# Mutations in a minibinder designed against a Hyphomicrobiales integrase

A methionine sits among small and nonpolar side chains on one face of the target, an integrase from Hyphomicrobiales, with histidines and arginines nearby. The binder is a helical protein of 64 residues.

Target sequence: MKQASVPTEAEFKRLAAVVSQGRYGPRNRMALMLSYLAGLRVGEIASLRWSDLLDGEGKVREQLRLTAAVTKGGHARVVFLNARLRREIEQYRSSLPSSPPREQPVLVTQKRAAFSANTLCQLMGGWYDQAGLEGGSSHSGRRWFITRLAHAGISPKAIMMLAGHRHLSTTQRYIDVNDEMMRLAVEIL

Starting binder: MAEIFASMTPEELRQFLRQFDDNPEDLIALLREFRRNDFEAFLAFFDALDRLDDEDDRRRRRRR

Backbone model:
Amino acid sequence: MKQASVPTEAEFKRLAAVVSQGRYGPRNRMALMLSYLAGLRVGEIASLRWSDLLDGEGKVREQLRLTAAVTKGGHARVVFLNARLRREIEQYRSSLPSSPPREQPVLVTQKRAAFSANTLCQLMGGWYDQAGLEGGSSHSGRRWFITRLAHAGISPKAIMMLAGHRHLSTTQRYIDVNDEMMRLAVEIL
Amino acid sequence: MAEIFASMTPEELRQFLRQFDDNPEDLIALLREFRRNDFEAFLAFFDALDRLDDEDDRRRRRRR
Repeated sequence: MKQASVPTEAEFKRLAAVVSQGRYGPRNRMALMLSYLAGLRVGEIASLRWSDLLDGEGKVREQLRLTAAVTKGGHARVVFLNARLRREIEQYRSSLPSSPPREQPVLVTQKRAAFSANTLCQLMGGWYDQAGLEGGSSHSGRRWFITRLAHAGISPKAIMMLAGHRHLSTTQRYIDVNDEMMRLAVEIL
Repeated sequence: MAEIFASMTPEELRQFLRQFDDNPEDLIALLREFRRNDFEAFLAFFDALDRLDDEDDRRRRRRR
């Protein structure tokens, strides 16, 4: 099979239940929800800092600007956080023993260090095995994100922008998709 | 069409995208057709874009 399968809603709920259990349940759930509800790539999830998710007053942002580390390409992209994902972020923050420093990774290993993309990818792949979901991988959340938007009729241009694809920067801009349209699109998730 | 995108190298995808440089709305129209008539091709295209982005990121890291 040349493509990862797209989990059904029931399979996503089962996966979420599986990853939420155990010693690192809240962290693992946060990673899953970022993948499924914001369409983030595994490397983007691994790179997030609390300052990316929280404004200067500590409130969860409605959108964030991913300023990829300068060593990773330097291209910014905007990500929209729907109400469901913002509640998940608040729940995760509340599960921590104290307010995290703004520069601390959102997802930390046992030693309070950031995941590498490869390590997070392997961790996420293990969740699919644990949940009995064949063909799942760290990419299944992005496929789910894209699929749900497409089935709701969101234009392919908006989906490409929401998924953060850089190769559209040279595309002629005819019917622009503005920030408000993108913000509302993700609320269907 | 899904199999074609699934097997594309990053360079092949880049060449494919260049066909739309002068008419980017043709790519959007094609993707609407895939969404309607060949959803596996629609998803495979986005997977191929991810591979292209990953390859470009790896090339930047190797230069450093």

All structures here are computed, and every verdict on binding is a prediction from a modeled interface, not a measurement. Each mutant is built from and compared with the reference, the best design so far. Mutated residues belong to the binder, and their contact partners to the target.

## L27Y, L52H, R61V

Leu52 rests against target His167, while Leu27 and Arg61 have no stable partner. The mutant scores below the reference. The model cannot place it confidently, so contacts offer no explanation.

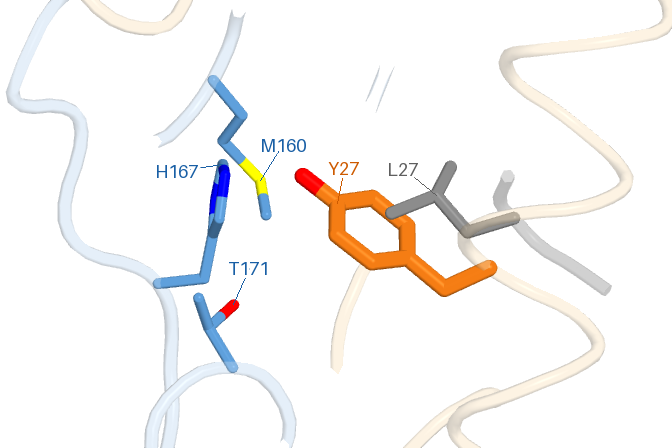
L27Y near target Met160, His167 and Thr171, with the old side chain gray, the new one orange and target residues blue. Only one of the repeated predictions is pictured each time, with dashes for its possible hydrogen bonds; some don't hold up in repeat predictions, and the text doesn't count them.

## L27F, L49H, L52F

Leu49 and Leu52 touch target His165 and His167, respectively, and Leu27 is free. The predicted effect is strongly negative. No reliable pose emerges, although a polar histidine may be a poor substitute for the contacting Leu49.

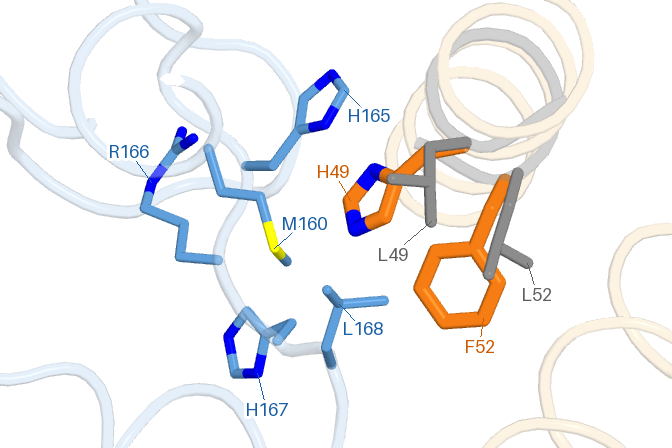
L49H and L52F near target Met160, His165 and His167.

## F39N, L43K, D57H

On helix 4, Phe39 covers target Thr147, Ala150 and His151, Leu43 meets Arg143 and Ile146, and Asp57 pairs with Arg166. By the model, this mutant is far less likely to bind. Its placement is uncertain, but losing nonpolar surface and bringing lysine near Arg143 are plausible costs.

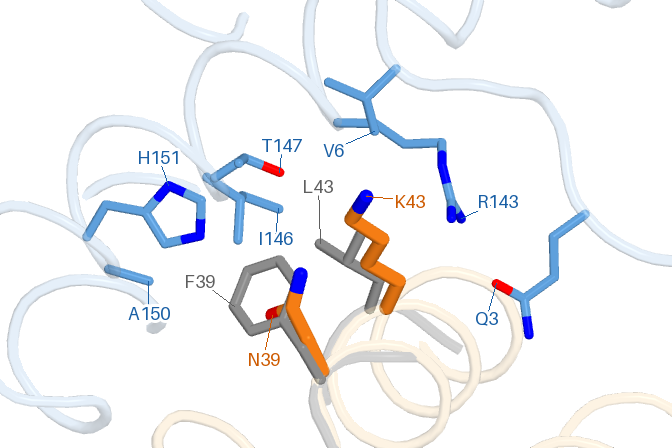
F39N and L43K, overlaid on the reference pose, near target Arg143, Ile146 and His151.

## I28F, R35Q, R64Q

On helix 3, Ile28 touches target Lys157, while Arg35 contacts Ala150 and hydrogen-bonds to the Ile154 backbone. Arg64 has no partner. The mutant scores far above the reference and replaces it.

Phe28 reaches Pro156, Lys157, Met160 and Leu168. Gln35 hydrogen-bonds to the backbones of both Ala150 and Ile154, and Gln64 stays free. Broader nonpolar coverage and a well-placed amide probably help, though their contributions cannot be separated.

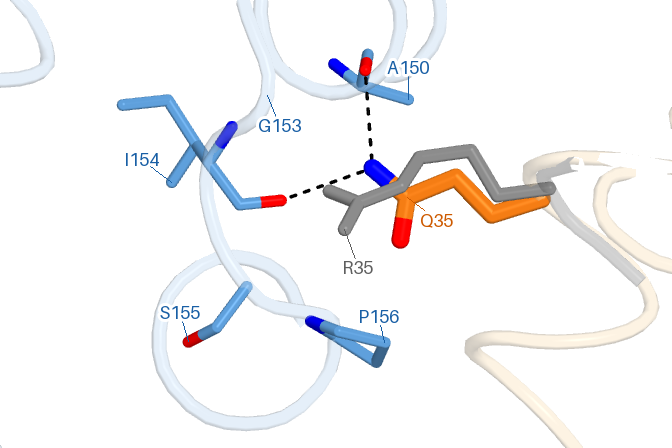
R35Q near target Ala150, Ile154 and Pro156.

## E3Q, Q35N, F39E

Glu3 grazes the target's Gln3, Gln35 holds its backbone hydrogen bonds, and Phe39 covers Thr147, Ala150 and His151. The mutations are predicted to diminish binding sharply. Asn35 loses those bonds, probably being too short, Glu39 keeps only a hydrogen bond to His151, and position 3 loses contact.

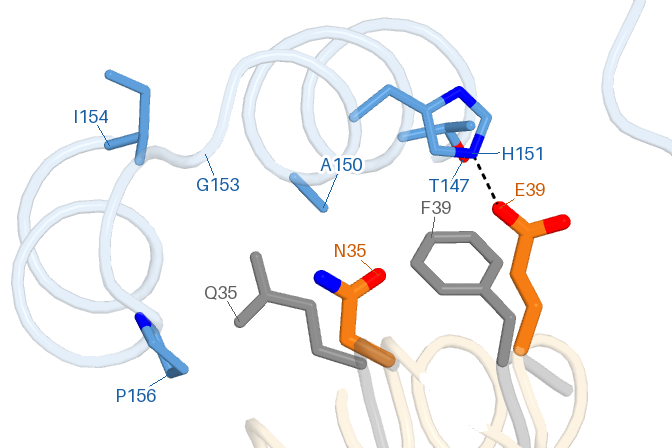
Q35N and F39E near target Ala150, His151 and Ile154.

## R32Q, F39L, A44G

Arg32 touches target Pro156, Phe39 lies over Thr147, Ala150 and His151, and Ala44 skims Gln3. The mutant scores about level with the reference, which stays. Gln32 retains Pro156, Leu39 touches only His151, and Gly44 is free. An aromatic ring at position 39 appears dispensable.

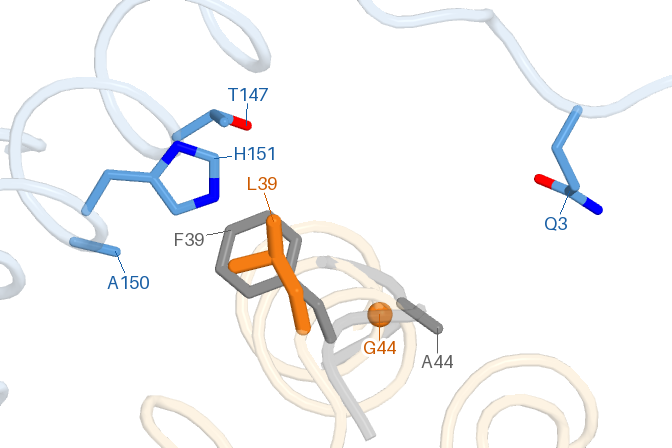
F39L and A44G near target Gln3, Ala150 and His151.

## E25R, L31T, R60I

Glu25 forms a salt bridge with target Lys157, Leu31 touches Pro156, and Arg60 hydrogen-bonds to the Gly73 backbone. The predicted effect is negative. Thr31 meets Pro156 and Met160, Ile60 touches Gly73 without the bond, and Arg25 has no partner. Reversing the charge beside Lys157 may contribute.

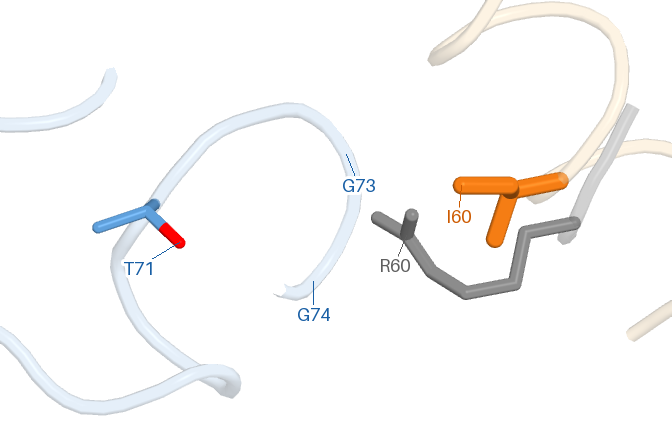
R60I near target Thr71, Gly73 and Gly74.

## A2L, E40L, F42R

Ala2 and Glu40 brush the target's N-terminus, while Phe42 lies against Ile146, Ala150 and Pro156. The mutant scores far below the reference. It has no dependable pose, but arginine would be a poor match for that nonpolar patch.

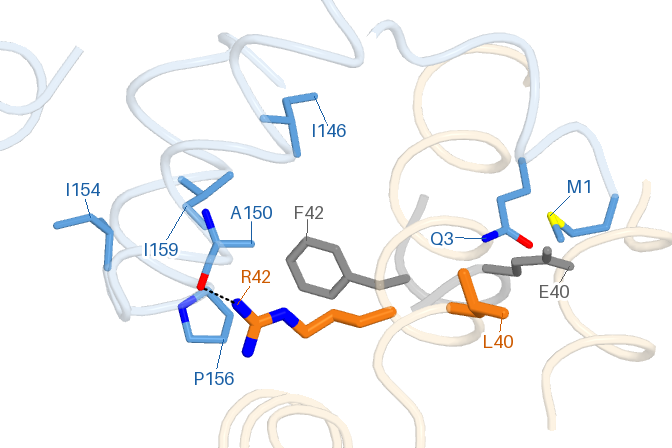
F42R and E40L near target Gln3, Ile146, Ala150 and Pro156.

## L43F, F45Y, D50L

Leu43 contacts target Arg143 and Ile146, Phe45 touches Met160, and Asp50 pairs with Arg41 and Arg142. Binding is much less likely, by the model. Phe43 trades Ile146 for Val6, Tyr45 only grazes Met160, and Leu50 lies against Arg142 and Arg143. Removing a counter-charge from the arginines is a likely cost, alongside poorer packing.

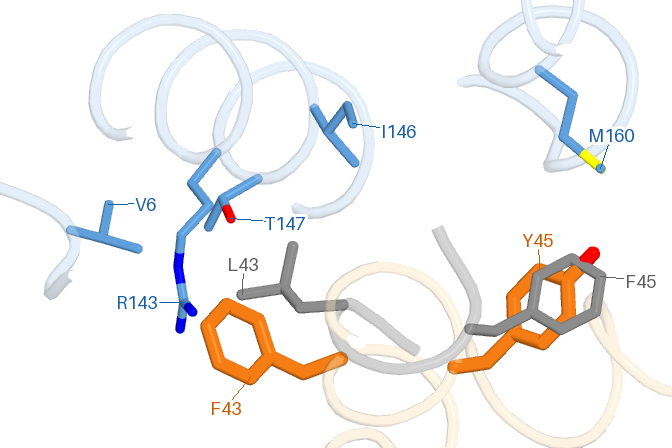
L43F and F45Y near target Val6, Arg143 and Met160.

## E40L, L43A, F46Y

Glu40 skims the target's N-terminus, Leu43 meets Arg143 and Ile146, and Phe46 sits among Ile146, Ile159, Met160 and His165. This combination is predicted to diminish binding. Tyr46 keeps those partners and adds a hydrogen bond to the Pro156 backbone, but Ala43 loses its former partners and Leu40 is free. The new bond may not offset the lost packing.

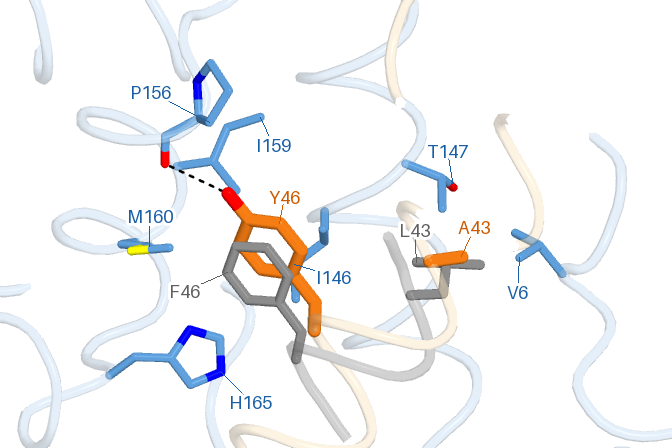
F46Y and L43A near target Ile146, Pro156 and Met160.

## E25D, L27I, F39E

Glu25 pairs with target Lys157, Leu27 now touches Leu168, and Phe39 spans Thr147, Ala150 and His151. The mutant scores below the reference. Asp25 preserves the salt bridge, but Ile27 loses Leu168 and Glu39 engages only His151. Reduced nonpolar contact is a plausible cause.

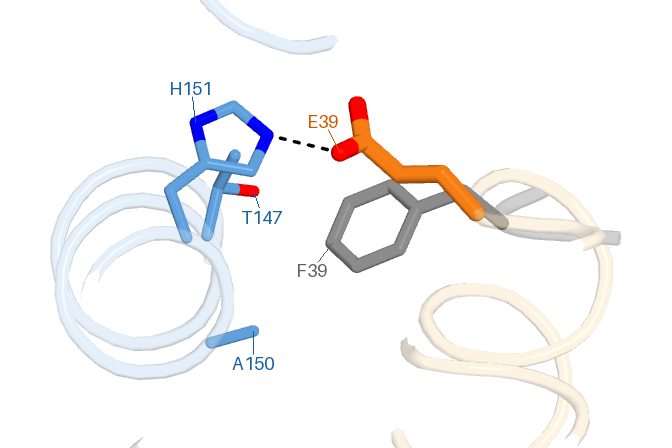
F39E near target Thr147, Ala150 and His151.

## F39N, F42I, F46G

These phenylalanines of helix 4 together cover a target surface that includes Ile146, Ala150, Pro156 and Met160. The predicted effect is large and negative. Asn39 keeps only His151, Ile42 only Pro156, and Gly46 makes little contact. The binder's Phe28 also leaves Pro156 and Met160, suggesting that the nonpolar center loosens as a whole.

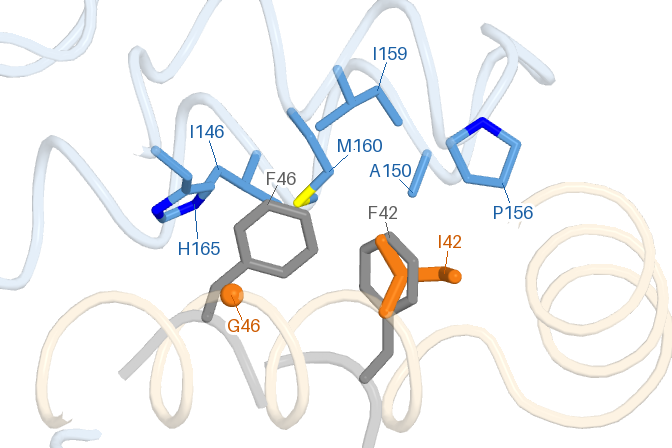
F42I and F46G near target Ile146, Pro156 and Met160.

## D47W, L52N, D53W

Asp47 pairs with target Arg143, and Leu52 touches His167. Asp53 pairs with Arg41 and hydrogen-bonds to His165 and His167. By the model, the mutant is about as likely to bind as the reference, which is retained. Asn52 is free, Trp47 lies against Arg143 and Ile146, and Trp53 spreads over Arg41, Lys72, Gly73 and His165. The broad rings may compensate for the lost salt bridges.

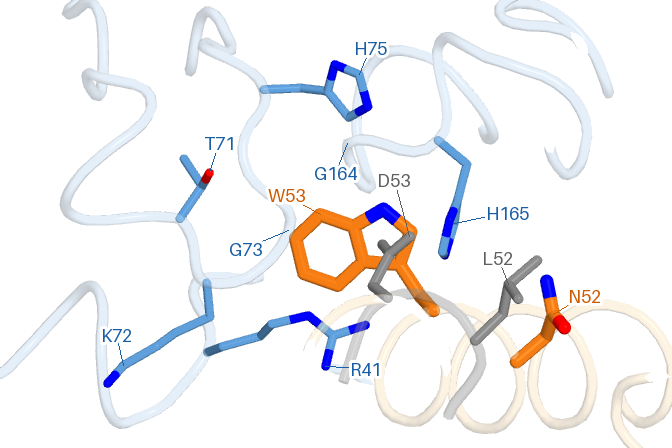
D53W and L52N near target Arg41, Lys72 and His165.

## F39M, D53E, D57L

Phe39 covers target Thr147, Ala150 and His151, Asp53 engages Arg41, His165 and His167, and Asp57 only brushes the loop around Gly73. The mutations are predicted to boost binding, and this mutant becomes the reference.

Met39 touches Ala150, Glu53 both hydrogen-bonds to and lies against His165, and Leu57 settles on Lys72 and Gly73. The binder's Asp54 takes over the Arg41 salt bridge. Closer contact with the loops may explain the gain, but no mutation is tested alone.

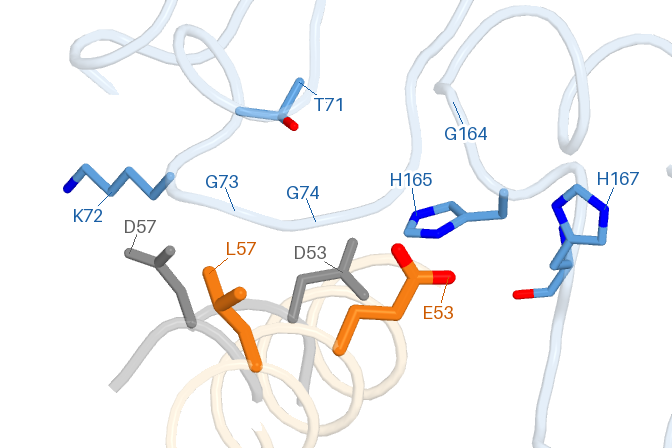
D53E and D57L near target Lys72, Gly73 and His165.

## L17H, R32M, D47E

Leu17 grazes target Leu168 and Gln172, Arg32 touches Ser155 and Pro156, and Asp47 pairs with Arg143. The mutant is less likely to bind, by the model. His17 hydrogen-bonds to Ser169, Met32 keeps Pro156 alone, and Glu47 preserves the salt bridge. These modest shifts do not clearly explain the result.

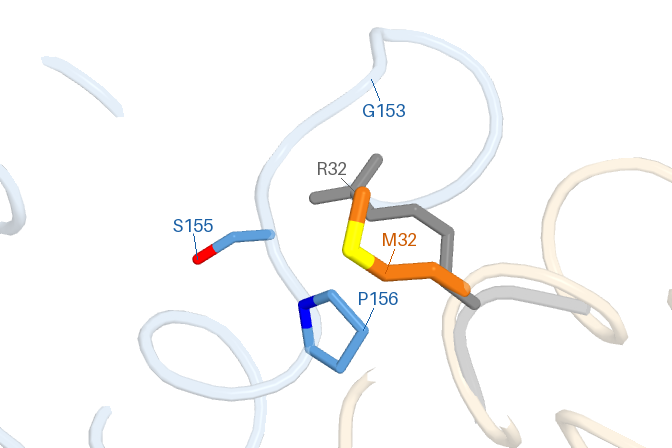
R32M near target Gly153, Ser155 and Pro156.

## E25D, Q35K, F46D

Glu25 pairs with target Lys157, Gln35 hydrogen-bonds to the backbone at Ala150 and Ile154, and Phe46 contacts Ile146, Ile159, Met160, Ala163 and His165. The mutant scores far below the reference. Asp25 loses its salt bridge and Lys35 the backbone bonds. Asp46 pairs with Arg142 and hydrogen-bonds to His165 but abandons Ile159, Met160 and Ala163, probably a poor exchange in so nonpolar a site.

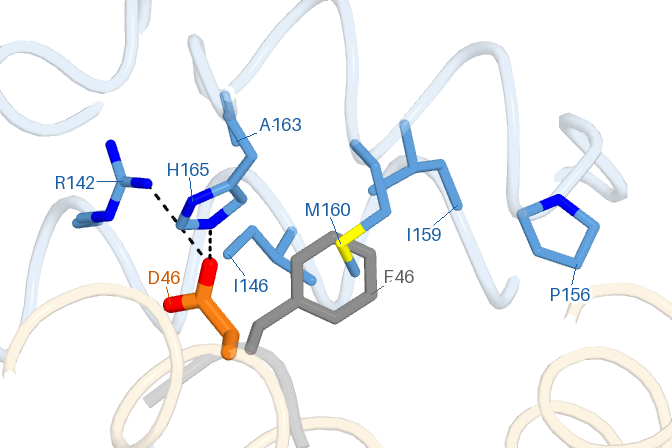
F46D near target Arg142, Ile159, Met160 and His165.

## F28L, L49I, E53Q

Phe28 contacts target Lys157, Met160 and Ile175, Leu49 touches Met160 and His165, and Glu53 hydrogen-bonds to His165. Predicted binding is greatly diminished. Gln53 keeps that bond and adds one to the Gly164 backbone, but Leu28 and Ile49 both leave Met160, as does the binder's Phe45. Uncovering the methionine is a likely cause.

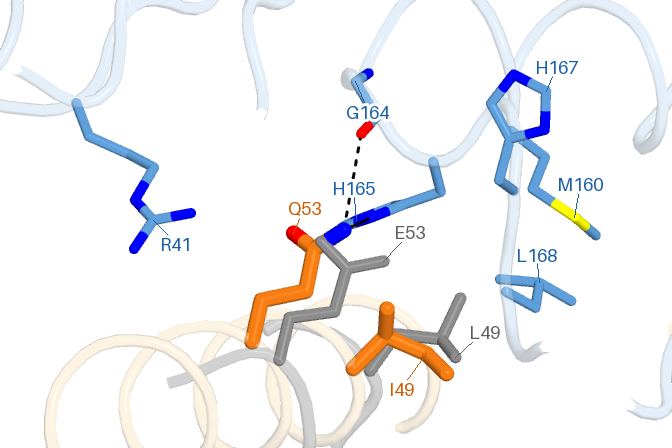
E53Q and L49I near target Met160, Gly164 and His165.

## D21N, Q35E, F45H

Asp21 hydrogen-bonds to target Thr171 and Gln172, Gln35 bonds to the Ala150 and Ile154 backbones, and Phe45 touches Met160. The predicted effect is strongly negative. Asn21 exchanges its bonds for a backbone bond to Arg173, and His45 hardly reaches Met160. Glu35 loses its backbone bonds, probably because a carboxylate cannot donate to carbonyl oxygens.

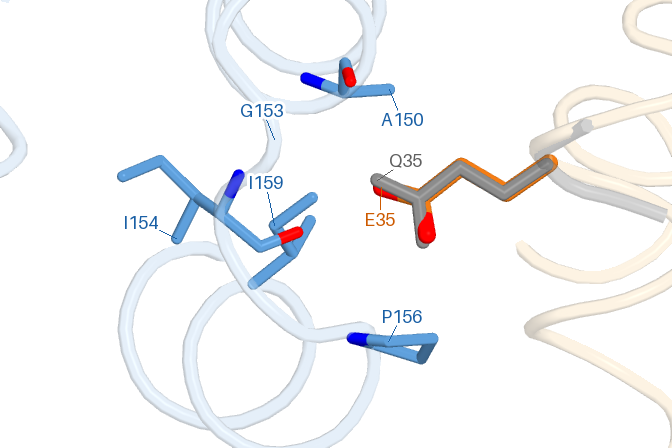
Q35E near target Ala150, Ile154 and Pro156.

## What the predictions favor at this site

The best design carries I28F, R35Q, R64Q, F39M, D53E and D57L. It scores far above the start, with a confidently modeled interface.

Final binder: MAEIFASMTPEELRQFLRQFDDNPEDLFALLREFQRNDMEAFLAFFDALDRLEDEDLRRRRRRQ

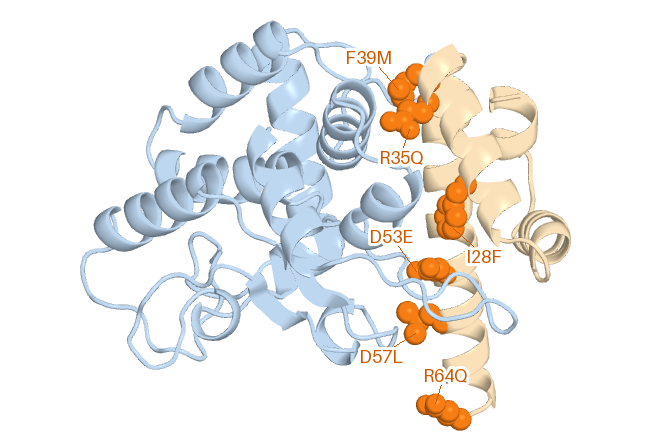
The final complex, with the target pale blue, the binder pale orange and side chains that differ from the start as orange spheres.

Because mutations come in groups, preferences at single positions are inferences. The predictions favor a nonpolar center over target Ile146, Pro156, Ile159 and Met160, supplied by binder phenylalanines at 28, 42, 45 and 46 and leucines at 31, 43 and 49. Binder position 35 suits glutamine, which has the length and the donor group to reach the target backbone. Position 39 accepts methionine, leucine or phenylalanine.

Around this center, the favored binder has acids at 25 for target Lys157, at 50 for Arg142 and at 54 for Arg41. Its Asp21 and Glu53 supply hydrogen bonds, and its Leu57 meets the target's Lys72 loop. Positions 47 and 53 seem more forgiving, tolerating even tryptophan.

The changes to avoid are charged or much smaller residues in the nonpolar center, polar residues at 39, loss of the acid at 50, and any mutation that gives up the backbone bonds at 35 or uncovers target Met160.